Client: A phenylalanine at the very end of the target chain lies against two helices of my starting minibinder. The target is the transcriptional regulator MraZ from Mycoplasmatota.

Target sequence: MYGKYPRTIDSKNRVMLPSKLRDNLGSKFYMTIGMENMVELRSQSEFNNFASKLNQQSNFDPKARMLKRLWLGNTQEIETDSQGRFVIPKQFLDKAAIQKDVIFVGMGNLVELWSLEKLTAYDEEISVEEMNAAAMHLADKDF

Starting design: SRARLEIAFRELVELFFRYYRRYERDIERNPELRRIAERFRRLAETGDPDFAPELATLLREFAEALEEVLQ

This is the structural model for those sequences.
């Protein structure tokens, strides 16, 4: 699933899950904070795959325990209501700097949820010339 | 390596969507840009990093075509 879907959160911190994303995410999915301080949403199956990889690491490995703590400690299971809305917990709103306007960005098996203002600023940090240079660089990579 | 393909796949998809967010109107108005974007999107939706080289080729074609439209 790919695309952008702007939405507005309501006074109860709820937002409508875009219908095109529902088939992939389902009515229960997992919410985490991404490295760029946006919200990441994963289906049950995608989260289970990620958690399985973490759980294959030894519990006696300090680095593996640290990663489990960071990812699982910041993870929350989310369920949509009968209208397809879900609540964004306050800690996620705060960390992602979300006030009102949000945008869902489909990234295949991962859905990103951004403050609209923050994503706009993020996209404008790169000039068109830099975007074109990046495109040519990626096109010329050896695979 | 599989890891390199996975990183490249994510980078290609992210950059393409930056173009799309910035130039959506120009893309939707132009049949050639729309065709390239639809093919890119279909391959990206597979989630299969083995398509990273084809996505790279499409991204180059897309960027070149978009530059001509914006002139």
């Amino acid at each position: 699933m790919y695309g952008k879907y702007p939405r507005t959160i309501d006074s109860k911190n709820r937002v409508m899950l875009p219908s095109k994303l529902r088939d992939n995410l389902g009515s229960k999915f997992y919410m985490t904070i991404g490295m760029e301080n946006m919200v990441e949403l994963r289906s049950q199956s995608e989260f289970n795959n990620f958690a399985s990889k973490l759980n294959q690491q030894s519990n006696f490995d300090p680095k593996a325990r640290m990663l489990k703590r960071l990812w699982l400690g910041n993870t929350q299971e989310i369920e949509t209501d009968s209208q397809g809305r879900f609540v964004i917990p306050k800690q996620f709103l705060d960390k992602a700097a979300i006030q009102k306007d949000v945008i869902f960005v489909g990234m295949g098996n991962l859905v990103e949820l951004w403050s609209l203002e923050k994503l706009t600023a993020y996209d404008e940090e790169i000039s068109v010339e830099e975007m074109n240079a990046a495109a040519m660089h990626l096109a010329d990579k050896d695979f | 390596s599989r890891a390199r393909l996975e990183i490249a796949f994510r980078e290609l998809v992210e950059l393409f969507f930056r173009y799309y967010r910035r130039y959506e109107r120009d893309i939707e108005r132009n049949p050639e840009l729309r065709r390239i974007a639809e093919r890119f999107r279909r391959l990206a939706e597979t989630g299969d990093p083995d398509f990273a080289p084809e996505l790279a080729t499409l991204l180059r074609e897309f960027a070149e075509a978009l530059e001509e439209v914006l002139q």

How do they fit together?

Consultant: Every structure and outcome here is computed, and none rests on a binding measurement. That residue, target Phe143, meets binder helices 1 and 3. Helix 1 continues past target Leu138 and Met131 toward Asp123, while helix 2 touches target Tyr2.

Client: With the start as the running best, what does R4E/R10Y do?

Consultant: It is predicted to impair binding. In helix 1, Arg4 hydrogen-bonds to the target's Asp142 backbone, and Arg10 grazes target Leu110 and Glu112. The variant has no reliable placement, so neither mutation's effect can be traced.

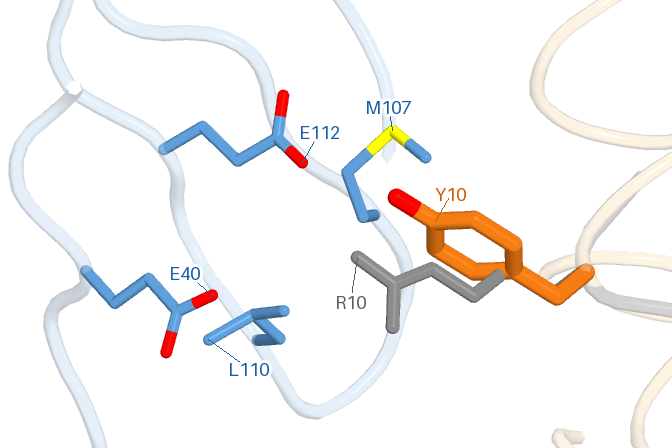
R10Y overlaid on the earlier pose near target Glu40, Leu110 and Glu112, with the old side chain gray, the new one orange and target residues blue. These views use one predicted model apiece and draw its polar contacts as dashes; a bond that most other predictions lack is treated as absent in the text.

Client: And E11A/E14Y?

Consultant: This pair is predicted to impair binding too. In helix 1, Glu11 forms a salt bridge with target Lys141, and Glu14 hydrogen-bonds to target Tyr122. The new pose is uncertain, but alanine cannot keep the bridge, and tyrosine may crowd target Met107.

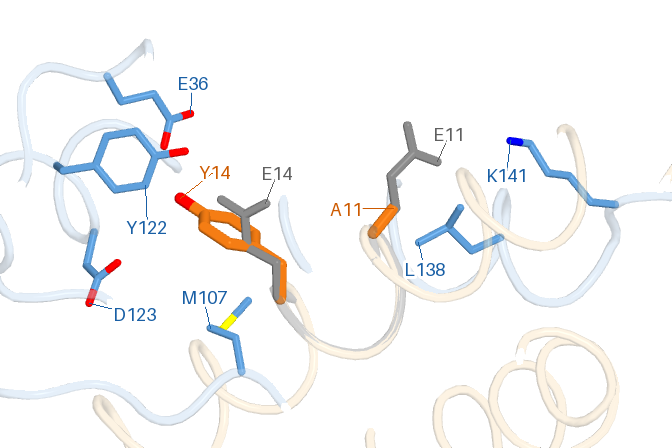
E11A/E14Y overlaid on the earlier pose, with target Met107, Tyr122 and Lys141.

Client: What about Y19A/R22L/Y23L, late in helix 1?

Consultant: The prediction is impaired binding. Tyr19 hydrogen-bonds to target Met131 and Asn132, Arg22 to the target backbone at Asp123 and Ile126, and Tyr23 brushes target Val128. No dependable pose emerges, plausibly because the new side chains cannot make hydrogen bonds.

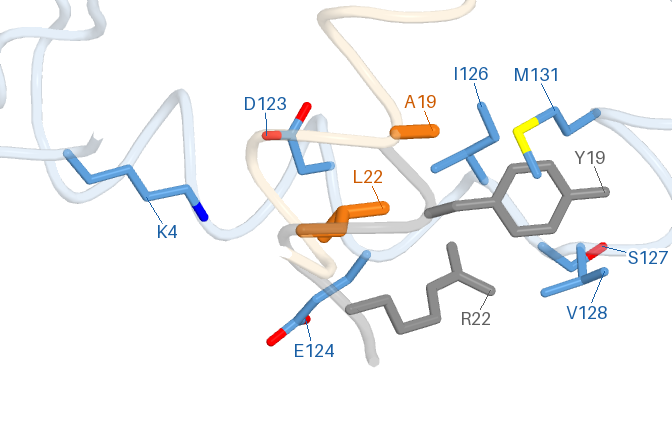
Y19A/R22L beside target Asp123, Ile126 and Met131.

Client: How does L12W/A52F/R60M fare?

Consultant: It is predicted to impair binding severely. Leu12 in helix 1 rests on target Leu138. In helix 3, Ala52 skims target Phe143 and Arg60 pairs with target Asp140. The large rings may not fit, though no trustworthy pose confirms that.

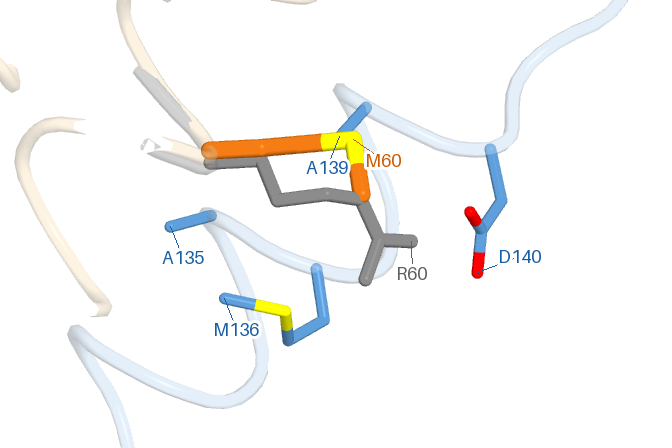
R60M overlaid on the earlier pose, near target Met136, Ala139 and Asp140.

Client: And L12Y/Y19F?

Consultant: It is expected to impair binding. Its placement is unresolved, but tyrosine adds bulk beside target Leu138, while phenylalanine lacks the hydroxyl that binder Tyr19 offers to target Met131 and Asn132. Either could matter.

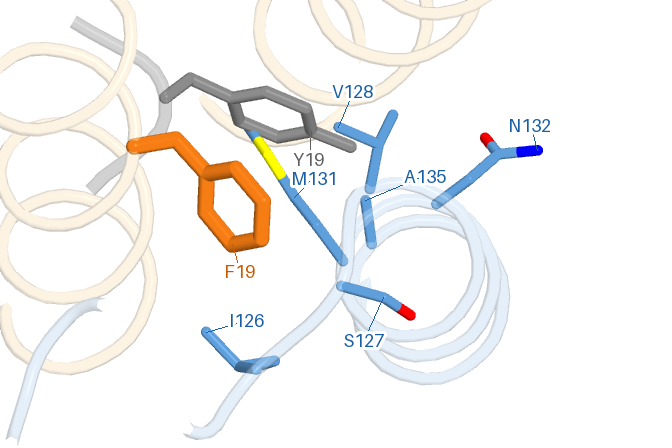
Y19F with target Met131, Asn132 and Ala135.

Client: What comes of L15I/E45L?

Consultant: Binding is predicted to be impaired. Leu15 in helix 1 nestles among target Met131, Ala134 and Ala135, and Glu45 in helix 2 lies against target Tyr2. Isoleucine branches nearer the backbone and may fit less well, but the new contacts are unknown.

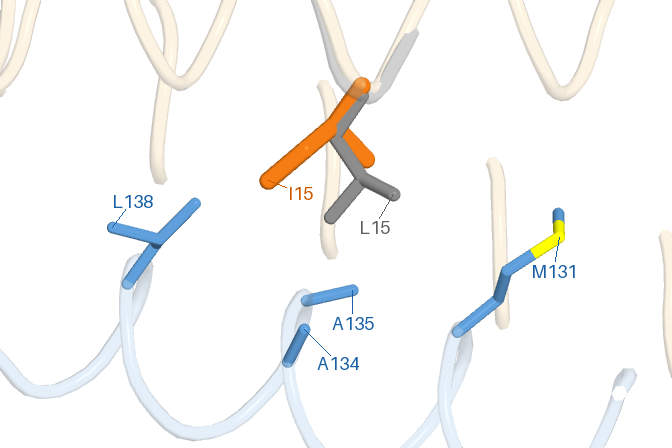
L15I overlaid on the earlier pose, among target Met131, Ala134 and Ala135.

Client: And E24P/R41H?

Consultant: These mutations are predicted to impair binding. Binder Glu24 forms a salt bridge with target Lys4, and Arg41 in helix 2 leans on target Tyr2. Proline removes the charge and could distort helix 1, an inference with no firm pose behind it.

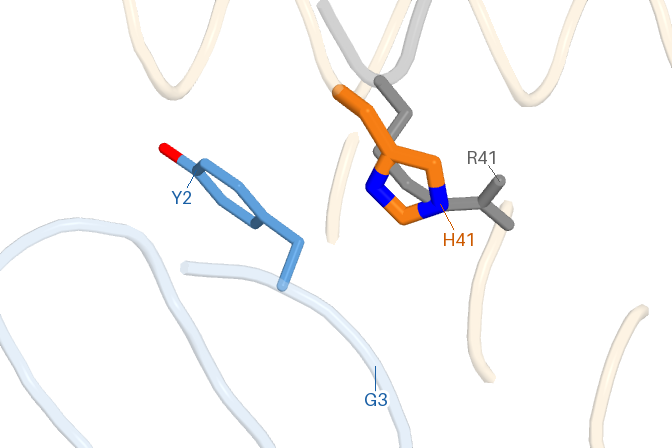
R41H overlaid on the earlier pose, beside target Tyr2 and Gly3.

Client: What does F9Y/E11A/E14Y do?

Consultant: It is predicted to impair binding. Phe9 in helix 1 only grazes target Tyr2, and giving it a hydroxyl does not rescue E11A/E14Y. The variant again lacks both a settled pose and the acid that pairs with target Lys141.

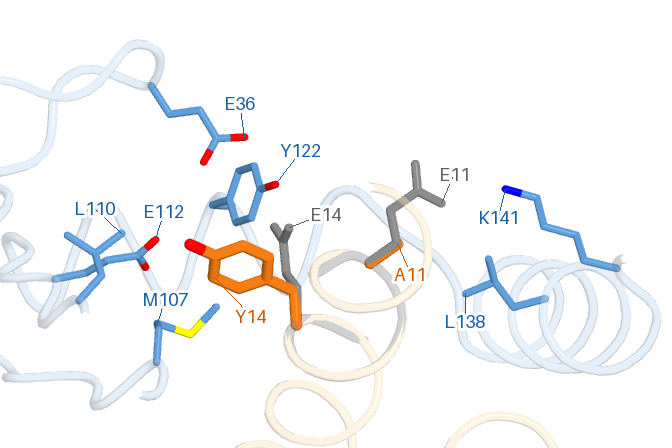
E11A/E14Y overlaid on the earlier pose, with target Glu36, Tyr122 and Lys141.

Client: And F9Y/A52V/R60K?

Consultant: Predicted binding is essentially unchanged, so the start remains the running best. Tyr9 meets target Asn109, and Val52 reaches target Phe143. Lys60 stays against target Met136 and Ala139 but loses the Asp140 salt bridge, and some contact with target Tyr2 goes. Gains and losses may cancel.

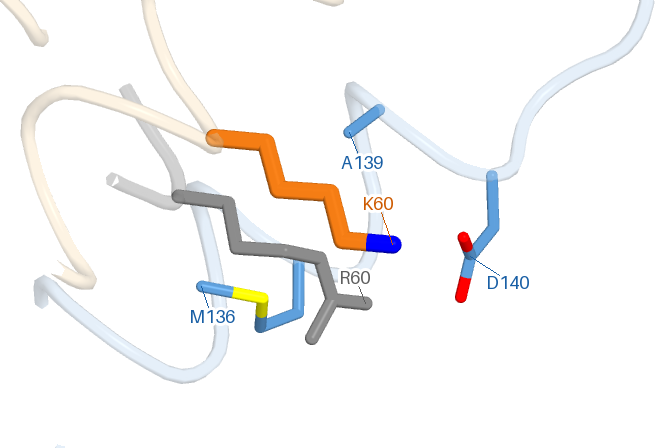
R60K beside target Met136, Ala139 and Asp140.

Client: What about R2H/R4E/A8L, early in helix 1?

Consultant: It is predicted to improve binding greatly and becomes the running best. Glu4 forms a salt bridge with target Lys63, replacing arginine's bond to the Asp142 backbone. Leu8 spans target Leu138 and Phe143, where alanine reaches only Phe143. His2 brushes target Gln57, whereas Arg2 has no steady partner.

Binder Ala3 also gains target Gln57 and Ala64, and binder Ile7 gains Leu67, suggesting that this end of the helix seats better. No single mutation can take the credit, and R4E also appears in the unfavorable R4E/R10Y.

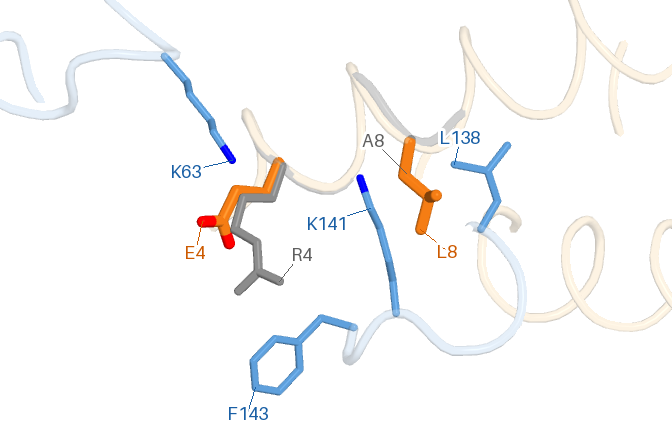
R4E/A8L with target Lys63, Leu138 and Phe143, the old binder overlaid on the new pose.

Client: From there, what does E14K/F17H do?

Consultant: It is predicted to impair binding. Lys14 replaces an acid near target Glu112 and pairs with target Glu36. In mid-helix 1, His17 keeps target Tyr2 but trades Met107 for Val105 and the Gly106 backbone. The binder also loses its links to target Gln57 and Ala64 and its Lys63 salt bridge, which may outweigh the gains.

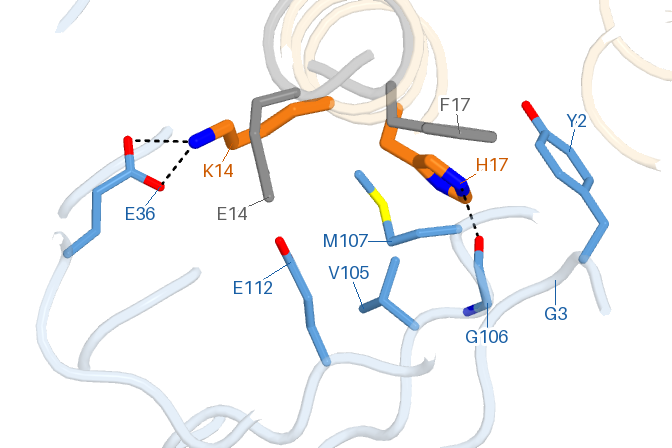
E14K/F17H with target Tyr2, Glu36, Gly106 and Met107.

Client: And R10Y/E11A/R60K?

Consultant: The prediction is sharply impaired binding. In the running best, Arg10 forms salt bridges with target Glu40 and Glu112, Glu11 with target Lys141, and Arg60 with target Asp140. The variant cannot be placed reliably. Since R60K is tolerated in an earlier combination, the two lost charges are likelier causes.

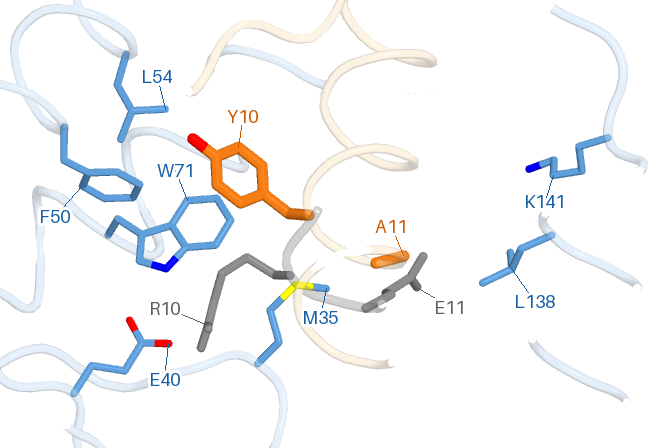
R10Y/E11A near target Glu40, Leu138 and Lys141.

Client: How does E14I/R21E/R22L fare?

Consultant: It is predicted to impair binding heavily. Its pose is uncertain, but Glu21 puts an acid where arginine pairs with target Asp123, and Leu22 cannot reproduce arginine's bond to the target's Ile126 backbone. The effect of Ile14, at the position beside target Met107, cannot be separated from these.

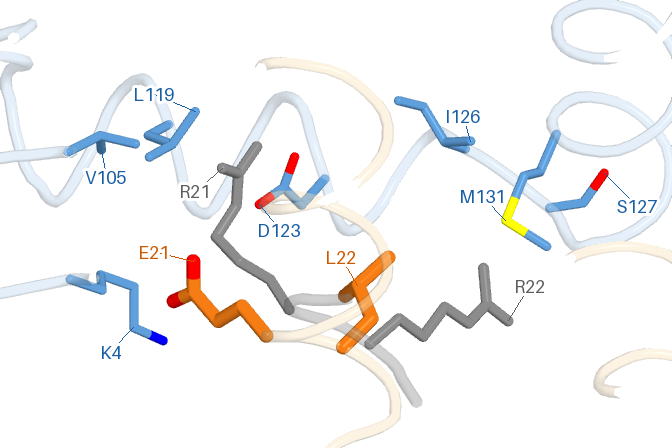
R21E/R22L with target Lys4, Asp123 and Ile126.

Client: And E4F/L12K?

Consultant: Binding is expected to be greatly impaired. Phenylalanine cannot keep the salt bridge to target Lys63, and lysine brings a charge toward the target's nonpolar Leu138. Both are plausible costs, though no credible pose shows them.

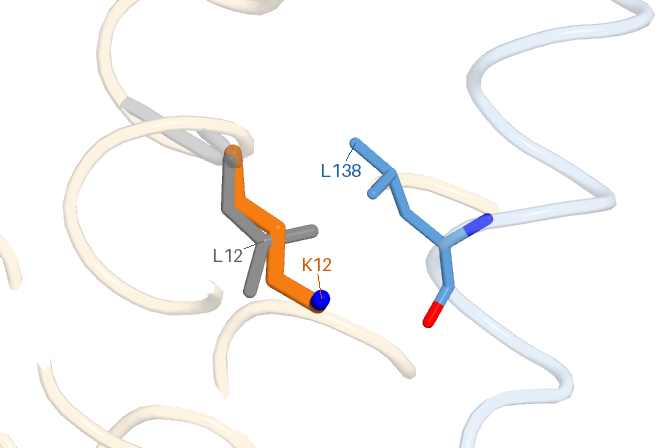
L12K overlaid on the earlier pose, beside target Leu138.

Client: What about V13I/E14K/R60K?

Consultant: This variant is predicted to impair binding. Ile13 in helix 1 touches target Met107, as valine does. Lys14 again pairs with target Glu36 but leaves Met107, and salt bridges to target Asp140 and Lys141 disappear. One new charge pair seems too little compensation.

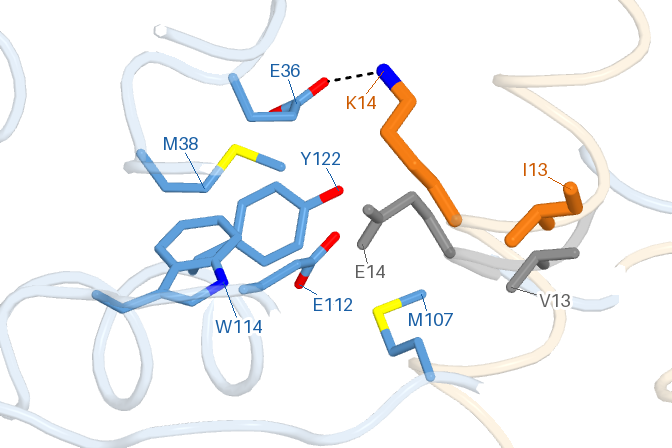
V13I/E14K with target Glu36, Met107 and Glu112.

Client: And E14M/R41A?

Consultant: It is predicted to improve binding, and both mutations join the running best. Glu14 sits close to the like-charged target Glu112, whereas Met14 lies against target Glu36 and Met38. A flexible, neutral chain may relieve repulsion while filling the space. Ala41 keeps arginine's contact with target Tyr2 and adds a hydrogen bond through its own backbone, so either mutation could be responsible.

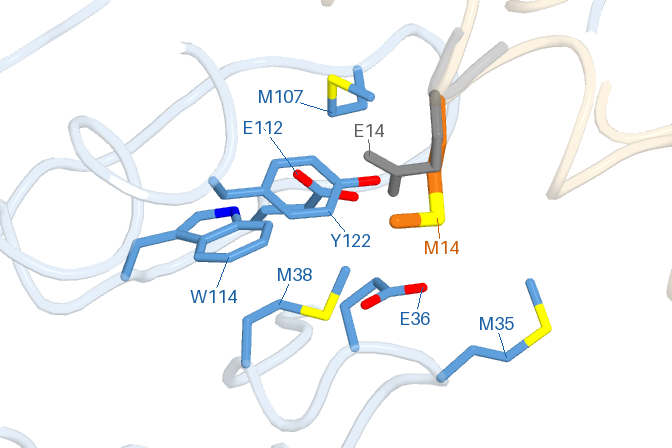
E14M among target Glu36, Met38, Met107 and Glu112.

Client: What does V13I/F17H do?

Consultant: It is predicted to impair binding substantially. Ile13 meets target Met107 more fully than valine, and His17 retains phenylalanine's partners, target Tyr2 and Met107, so local contacts do not explain the drop. Histidine may be too polar here, and hydrogen bonds to target Tyr2 and Asn109 are lost elsewhere.

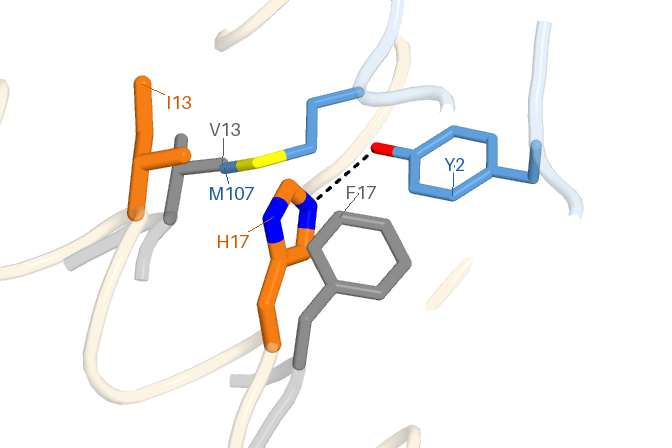
V13I/F17H beside target Tyr2 and Met107.

Client: And L12T/R34K?

Consultant: The pair is predicted to improve binding and is carried into the running best. Thr12 only skims target Leu138, where leucine rests against it, and binder Ala56 shifts from target Ala139 to Leu138. Position 34 in helix 2 has no steady target contact before or after. A smaller residue 12 might let helix 3 settle differently, but the contacts give no clear explanation.

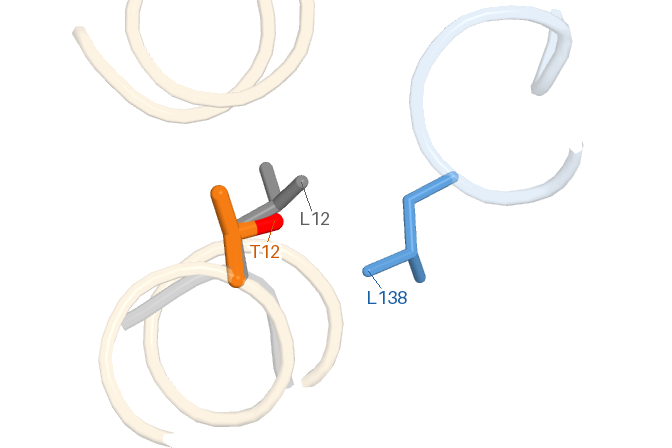
L12T beside target Leu138.

Client: What about A3S/R22F?

Consultant: It is predicted to impair binding severely. Binder Ala3 tucks against target Lys63 and Ala64, where a hydroxyl may fit poorly. Phenylalanine cannot supply Arg22's hydrogen bonds to the target backbone at Asp123 and Ile126. Without a reliable pose, both reasons remain tentative.

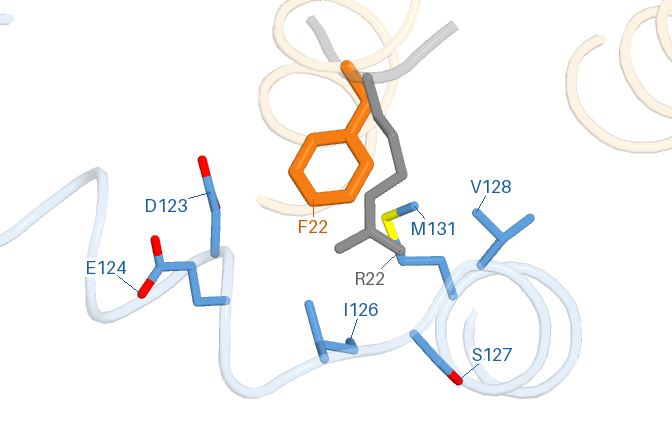
R22F near target Asp123, Ile126 and Met131.

Client: Which design is best overall?

Consultant: The one carrying R2H/R4E/A8L/L12T/E14M/R34K/R41A. Together these mutations are predicted to improve binding greatly over the start, with a confidently modelled interface.

Final design: SHAELEILFRETVMLFFRYYRRYERDIERNPELKRIAERFARLAETGDPDFAPELATLLREFAEALEEVLQ

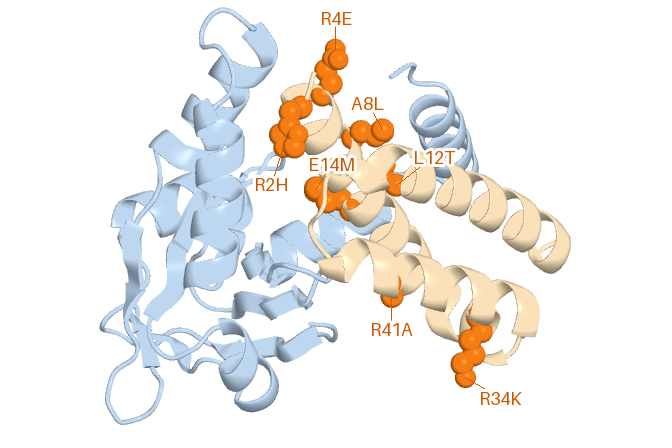
The whole final complex, with the target pale blue, the binder pale orange and side chains that differ from the start as orange spheres.

Client: So what does this target want from a binder?

Consultant: The predictions favor an interface carried mainly by helix 1, though the mutations all come in groups, so individual preferences are inferred. Early in the helix, they favor a small Ala3 against target Ala64, an acidic Glu4 for target Lys63, and nonpolar Ile7 and Leu8 for target Leu67, Leu138 and Phe143. In the middle, they favor keeping Arg10 and Glu11, which bond to target Asn109 and Lys141, with a flexible, neutral Met14 by target Met38, Leu15 on target Met131, and Phe17 across target Tyr2 and Met107.

Farther along, polar groups appear to matter: Arg18 and Arg21 for target Asp123, Tyr19 for target Asn132, and Arg22 for the target backbone. Binder Ala41 adds support at target Tyr2, and helix 3 covers the target from Ala135 to Ala139.

The predictions disfavor variants with large rings or lysine at binder position 12, lysine or tyrosine at 14, or histidine at 17, along with those that strip the charges from 10 and 11 or the hydrogen-bonding groups from 19 and 22.